# Side-chain swaps in a nanobody against a cytoplasmic protein

A leucine just past a glycine turn sits at the heart of this mostly helical site, with three nanobody side chains gathered around it. The target is known here simply as a cytoplasmic protein, and the sequence may be one domain of it. Every structure and binding outcome below comes from computation, not experiment.

Target sequence: MLEPENMIKLANMKMPFGKYAGRCLIDLPEEYLLWFDKKGFPKGELGKLLQLCLALKVEGLEEVIRPLKRM

Starting nanobody: EVQLVESGGGLVQPGGSLTLSCAASGFTFSSALLAWYRQAPGKKRELVAAIYAVGGTSYMDSVKGRFTISRDNAKNSVYLQMNSLRAEDTAVYYCARVLITVIVTISWGQGTLVTVSS

Modelled complex:
Amino acid sequence: MLEPENMIKLANMKMPFGKYAGRCLIDLPEEYLLWFDKKGFPKGELGKLLQLCLALKVEGLEEVIRPLKRM
Amino acid sequence: EVQLVESGGGLVQPGGSLTLSCAASGFTFSSALLAWYRQAPGKKRELVAAIYAVGGTSYMDSVKGRFTISRDNAKNSVYLQMNSLRAEDTAVYYCARVLITVIVTISWGQGTLVTVSS
């Protein structure tokens, strides 16, 4: 089975703005994602991916995502 | 209905080995992401190892080189071979089916206790 598109995006897409611009989404600190949870996530795909990223970190699943990084 | 039934837990001395098994039903096993988690007393449940449908694996750092996750799609089973066991590996071990879509959904087994003690 192919890896889900969202998992690959979390491993490889870069944060486009803010304090951690340029980091892969999966590497954003959980505290930063919690701040978005309190203040509101961005609209659109980025916001959905950030919400998924937080859910994965809460469930301890980020090590499932990290191997999907492409170098 | 998703069902996950773990077996193989028990008491083992430090440095010993143990194989955990998990029999699964109620979903398409061959396309599923499967994992072992563990929970020690007073600690959060943590991911130990995961295996993708295509055979790739991921491990937490503290078990790399000691634990091996594998799957047998013909038997709808996932395994955790645990070698060089340490006291800190003492925990209830859970088999899990992880579904990652726009949300994360985890189906859990009942757990099997592994105690590493002299």

Numbering runs sequentially along each chain, not by an antibody scheme. That leucine is target Leu61, initially met by the binder's Tyr37, Leu47 and Val98. Nearby, CDR1 and CDR2 cover target Val64, while CDR3 lies against Leu52, Ala55 and Leu56.

1. Aspartate in place of Leu33, in CDR1, is expected to reduce affinity sharply. The leucine rests on target Val64, and with aspartate the nanobody has no reliable placement. Burying a carboxylate against a nonpolar side chain is the likely cost.

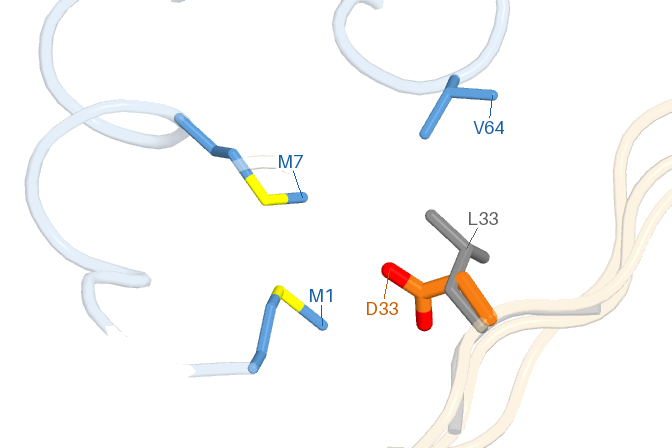
Aspartate in place of Leu33 near target Met1, Met7 and Val64, with the old side chain gray, the new one orange and target residues blue. In every panel, a dashed line is a polar contact in that particular model; the discussion ignores those that don't recur across predictions.

2. Serine in place of Val54, in CDR2, is expected to help. Valine has no consistent partner, whereas serine grazes target Glu3. So light a touch explains little, though a small polar group may suit this acidic edge. This becomes the working design.

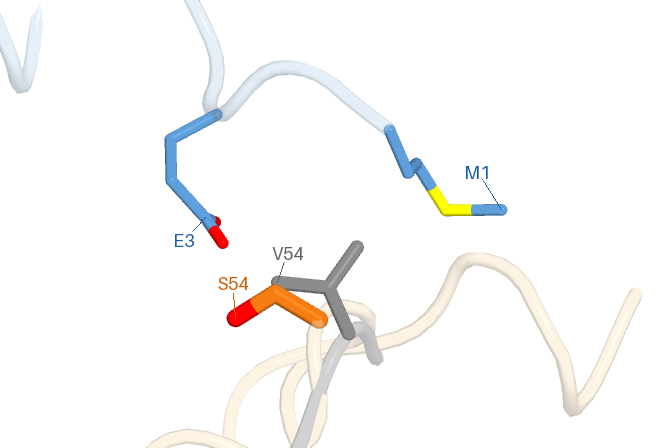
Serine in place of Val54, with target Met1 and Glu3.

3. Lysine in place of Ser58, also in CDR2, is expected to hurt. Serine hydrogen-bonds to the backbone of target Glu63, while the lysine design finds no convincing binding mode. A nearby glutamate is apparently not enough to make a positive charge welcome.

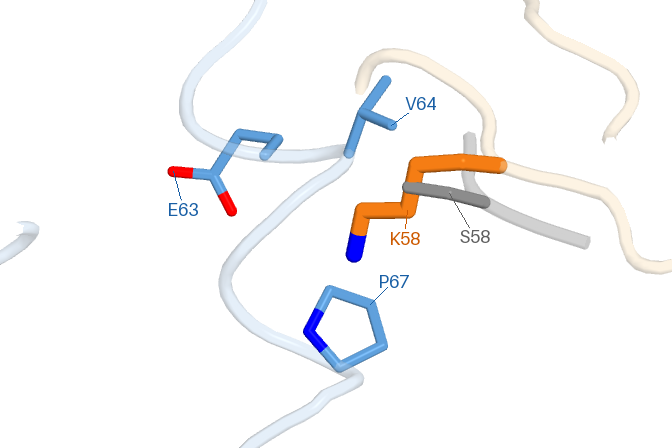
Lysine in place of Ser58, with target Glu63, Val64 and Pro67.

4. In CDR3, tryptophan in place of Val104 is expected to hurt badly. Valine fits against target Ala55 and Leu56, and after the swap the complex cannot be modelled with confidence. The indole is probably too bulky to lie against this helix.

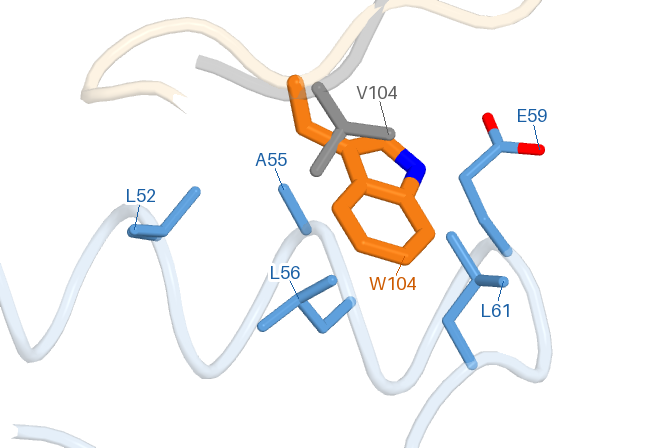
Tryptophan in place of Val104, laid onto the earlier design's pose, with target Ala55, Leu56 and Leu61.

5. Valine in place of Ser58 is expected to enhance affinity greatly. The hydrogen bond to the backbone of target Glu63 gives way to packing against that residue, and the binder's framework Met60 joins in. Glutamate has a hydrocarbon stem as well as a charged tip, which may explain why nonpolar neighbours suit it. The working design now carries Ser54 and Val58.

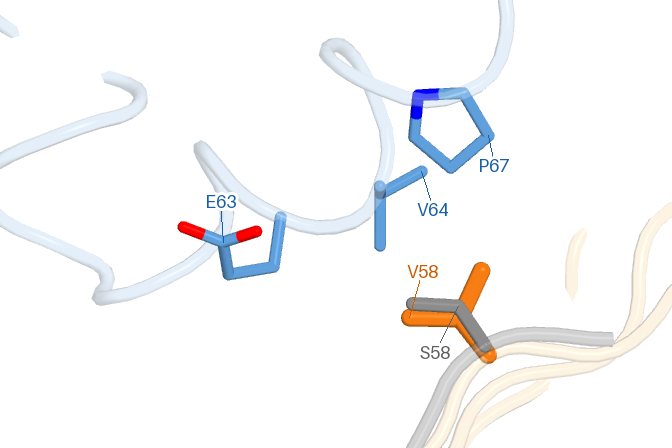
Valine in place of Ser58, beside target Glu63, Val64 and Pro67.

6. Phenylalanine in place of Tyr52, together with leucine in place of Ser54, is expected to reduce affinity steeply. Tyr52 hydrogen-bonds to the backbone of target Val64 and lies against Glu3, Met7, Val64 and Leu68. Phenylalanine loses that bond and meets only Met1 and Val64. The binder's Leu54 just brushes target Met1, and its Leu33 comes away from Val64. The missing hydroxyl is a plausible cause, but the two CDR2 swaps cannot be separated.

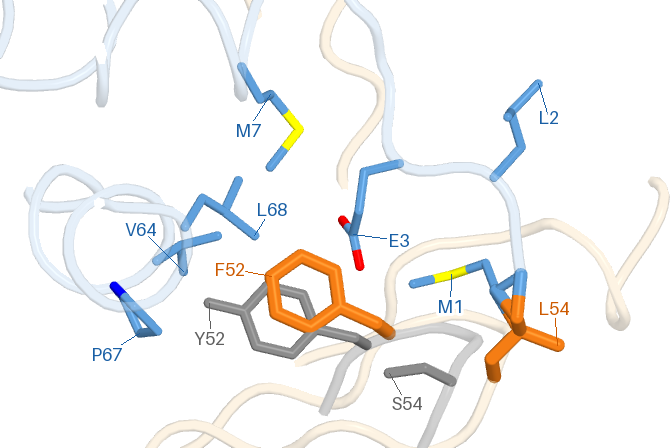
Phenylalanine in place of Tyr52 and leucine in place of Ser54, with target Met1, Glu3, Met7, Val64 and Leu68.

7. Alanine in place of Thr57 and leucine in place of Val104 are together expected to enhance affinity. Position 57, in CDR2, makes no lasting contact either way. Leu104 keeps target Ala55 and Leu56 and extends to Glu59 and Leu61. That added reach is the likelier explanation, although neither swap is tested alone. Both enter the working design.

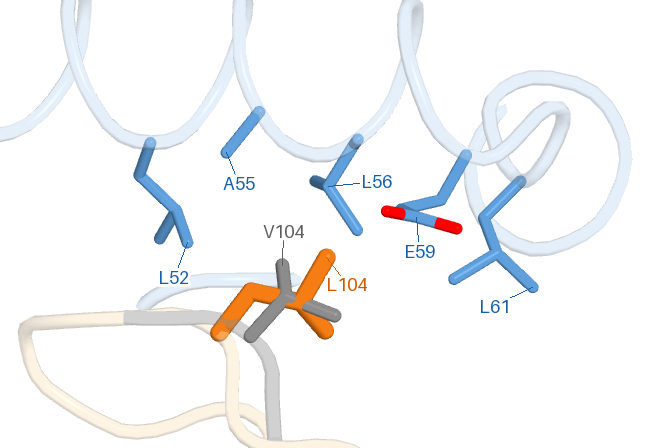
Leucine in place of Val104, with target Ala55, Leu56, Glu59 and Leu61.

8. Aspartate in place of Val58 is expected to hurt severely. Valine sits against target Glu63, and the aspartate design has no trustworthy pose. Repulsion between the acids may contribute, but since lysine also fares poorly, this position seems to disfavor charge of either sign.

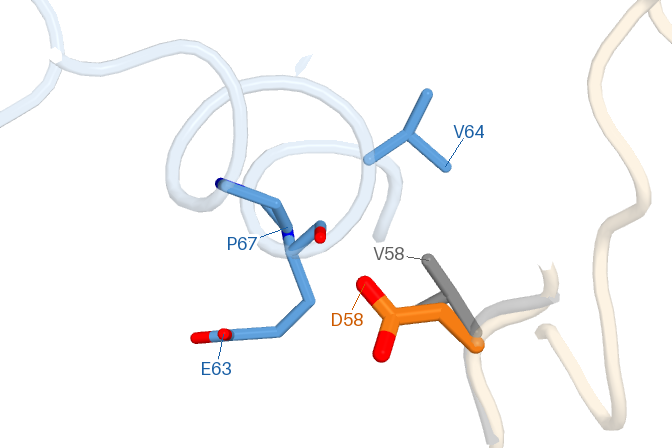
Aspartate in place of Val58, laid onto the earlier design's pose, with target Glu63, Val64 and Pro67.

9. Pairing tyrosine in place of Ser31 with threonine in place of Ile106 is expected to reduce affinity. Neither residue at CDR1 position 31 engages the target steadily. In CDR3, threonine trades isoleucine's packing against target Glu59 for a hydrogen bond, and the binder's Tyr52 picks up target Met7. The bond may not repay the lost packing, though the tyrosine at 31 could share the blame.

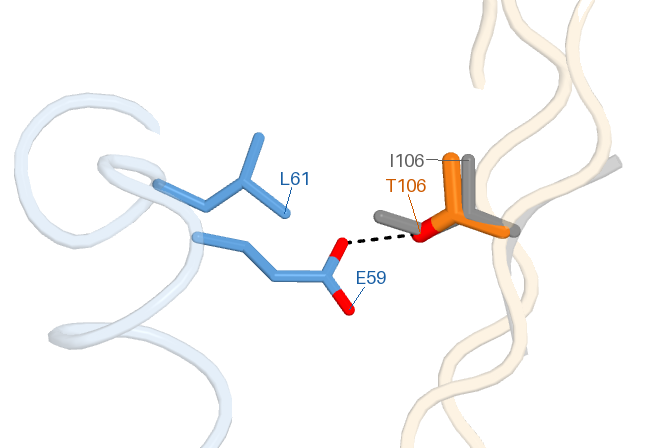
Threonine in place of Ile106, with target Glu59 and Leu61.

10. Two CDR1 swaps, phenylalanine in place of Ser30 and tryptophan in place of Leu33, are expected to hurt a great deal. Position 30 has no regular partner before or after. Tryptophan keeps target Val64, adds Glu3, Pro4, Met7 and Leu68, and hydrogen-bonds to Glu3. These richer contacts do not explain the result. The ring may crowd the interface, but its effect is not isolated.

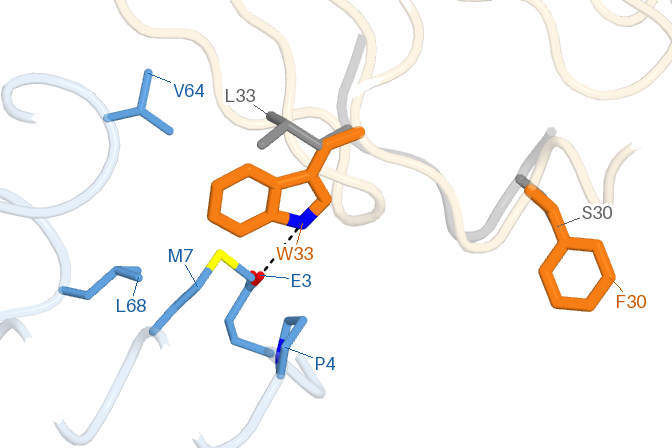
Tryptophan in place of Leu33 and phenylalanine in place of Ser30, with target Glu3, Pro4, Met7, Val64 and Leu68.

11. Aspartate in place of Leu104 is expected to reduce affinity drastically. Leucine spans target Ala55, Leu56, Glu59 and Leu61; aspartate holds none of them, and the nanobody shifts. Its Ile100 leaves target Met7, its Thr101 loses a backbone hydrogen bond to Asn6, its Val58 slides from Glu63 to Val64, and its Leu99 meets Met1. A greasy patch bordered by glutamate is presumably a poor home for an acid.

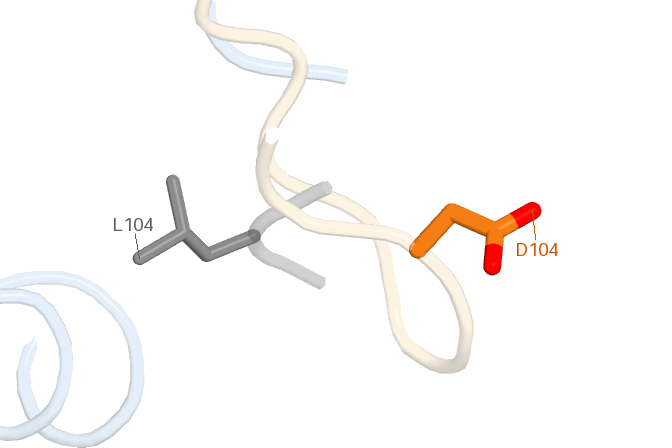
Aspartate in place of Leu104, with the old binder laid onto the new pose.

12. Valine in place of Leu99, in CDR3, is expected to leave affinity about the same. Neither side chain has a stable hold on the target, which may explain the tolerance, although the binder's Val58 moves from target Glu63 to Val64. The working design keeps leucine.

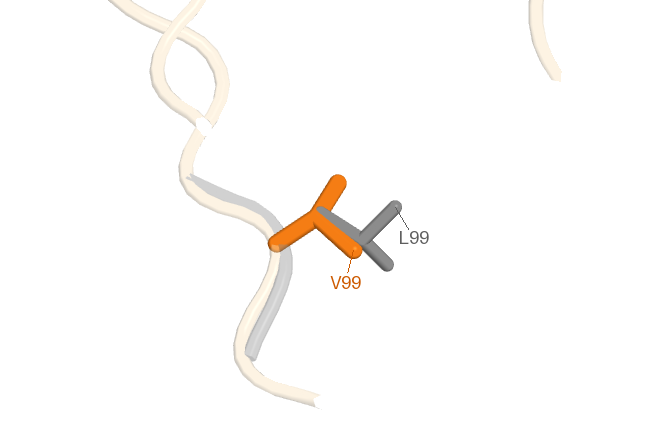
Valine in place of the binder's Leu99.

13. With leucine in place of Ile106, predicted affinity holds level. Both isomers lean on target Glu59, suggesting that exact branching matters little here. Isoleucine stays.

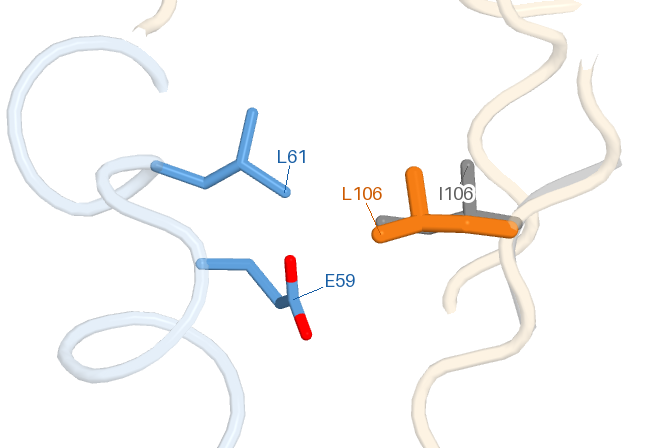
Leucine in place of Ile106, with target Glu59 and Leu61.

14. Aspartate in place of Ser30 is expected neither to help nor to hurt. Neither residue settles against the target, so the charge probably remains in solvent, unlike at positions 33, 58 and 104. The swap is not kept.

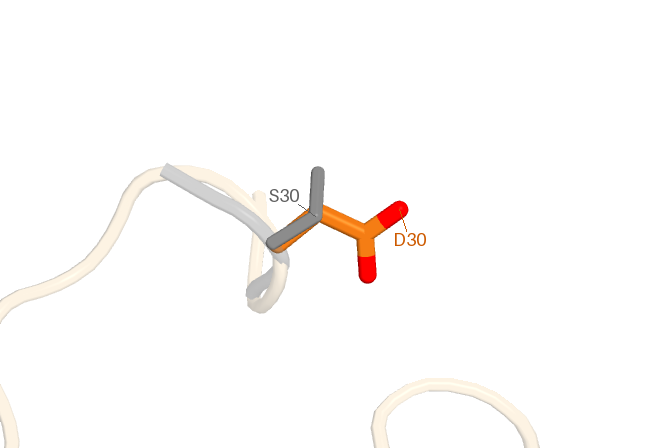
Aspartate in place of the binder's Ser30.

15. Glycine in place of Thr101 and threonine in place of Val102, both in CDR3, make little difference to expected affinity. The hydrogen bond from position 101 to target Asn6 uses the binder's backbone, so glycine preserves it. Position 102 still skims target Asn6 and Leu52 but no longer Lys48, and the binder's Tyr52 gains target Met7. Neither swap is carried forward.

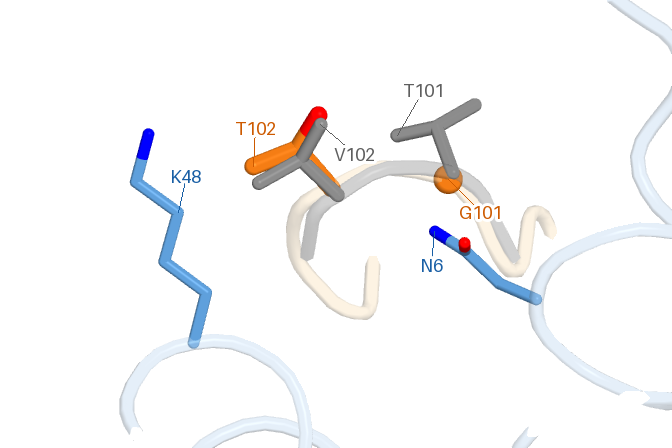
Glycine in place of Thr101 and threonine in place of Val102, with target Asn6 and Lys48.

16. Glutamate in place of Thr101 is expected to be roughly neutral. The backbone bond to target Asn6 survives, and the binder's Tyr52 again reaches target Met7. The main chain seems to do the work at 101, and threonine remains.

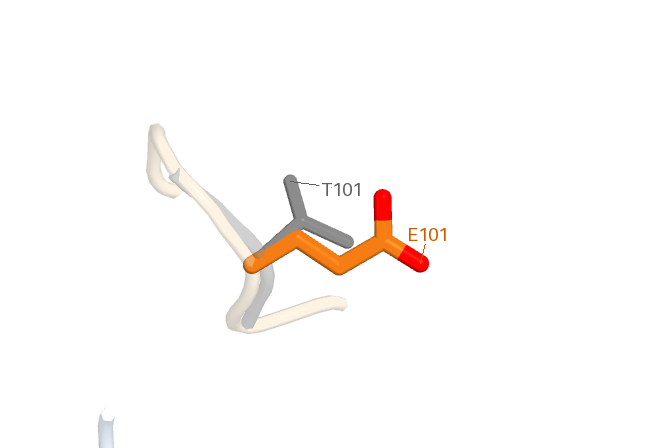
Glutamate in place of the binder's Thr101.

The best overall is design 7, with serine in place of Val54, alanine in place of Thr57, valine in place of Ser58 and leucine in place of Val104. Its interface is confidently modelled, and its predicted binding is far better than that of the starting nanobody.

Final nanobody: EVQLVESGGGLVQPGGSLTLSCAASGFTFSSALLAWYRQAPGKKRELVAAIYASGGAVYMDSVKGRFTISRDNAKNSVYLQMNSLRAEDTAVYYCARVLITVILTISWGQGTLVTVSS

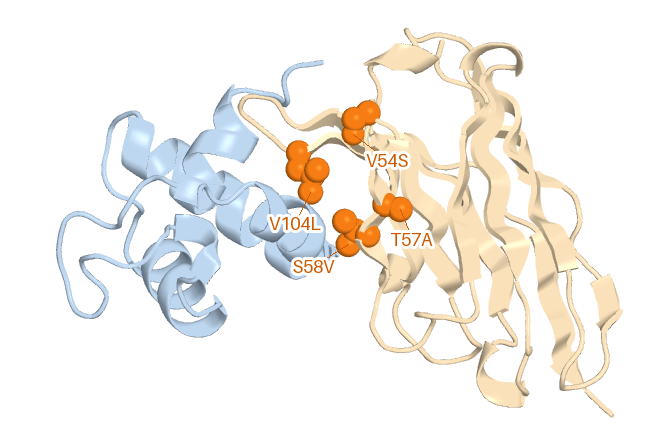
The whole final complex, with the target pale blue, the binder pale orange and side chains that differ from the start as orange spheres.

Against this target, the predictions favor medium-sized nonpolar side chains laid along the helices. The binder's Leu47, Val98 and Leu104 surround target Leu61, with Leu104 also covering Ala55 and Leu56, while its Ile100 bridges target Met7, Leu52 and Leu56. Even the target's glutamates take nonpolar partners: valine at 58, supported by Met60, for Glu63, and isoleucine or leucine at 106 for Glu59. Over target Val64, the favored pair is leucine at 33 and tyrosine at 52.

The hydrogen bonds to preserve all involve backbone: binder Tyr37 and Tyr52 to the main chain of target Glu59 and Val64, and the binder's main chain at 101 to target Asn6. Binder positions 30, 99, 101 and 102 appear tolerant, and serine suits 54. The predictions argue against aspartate at 33 or 104, either charge at 58, and tryptophan at 104. Less certainly, because they come from paired swaps, they also discourage tryptophan at 33, phenylalanine at 52 and threonine at 106.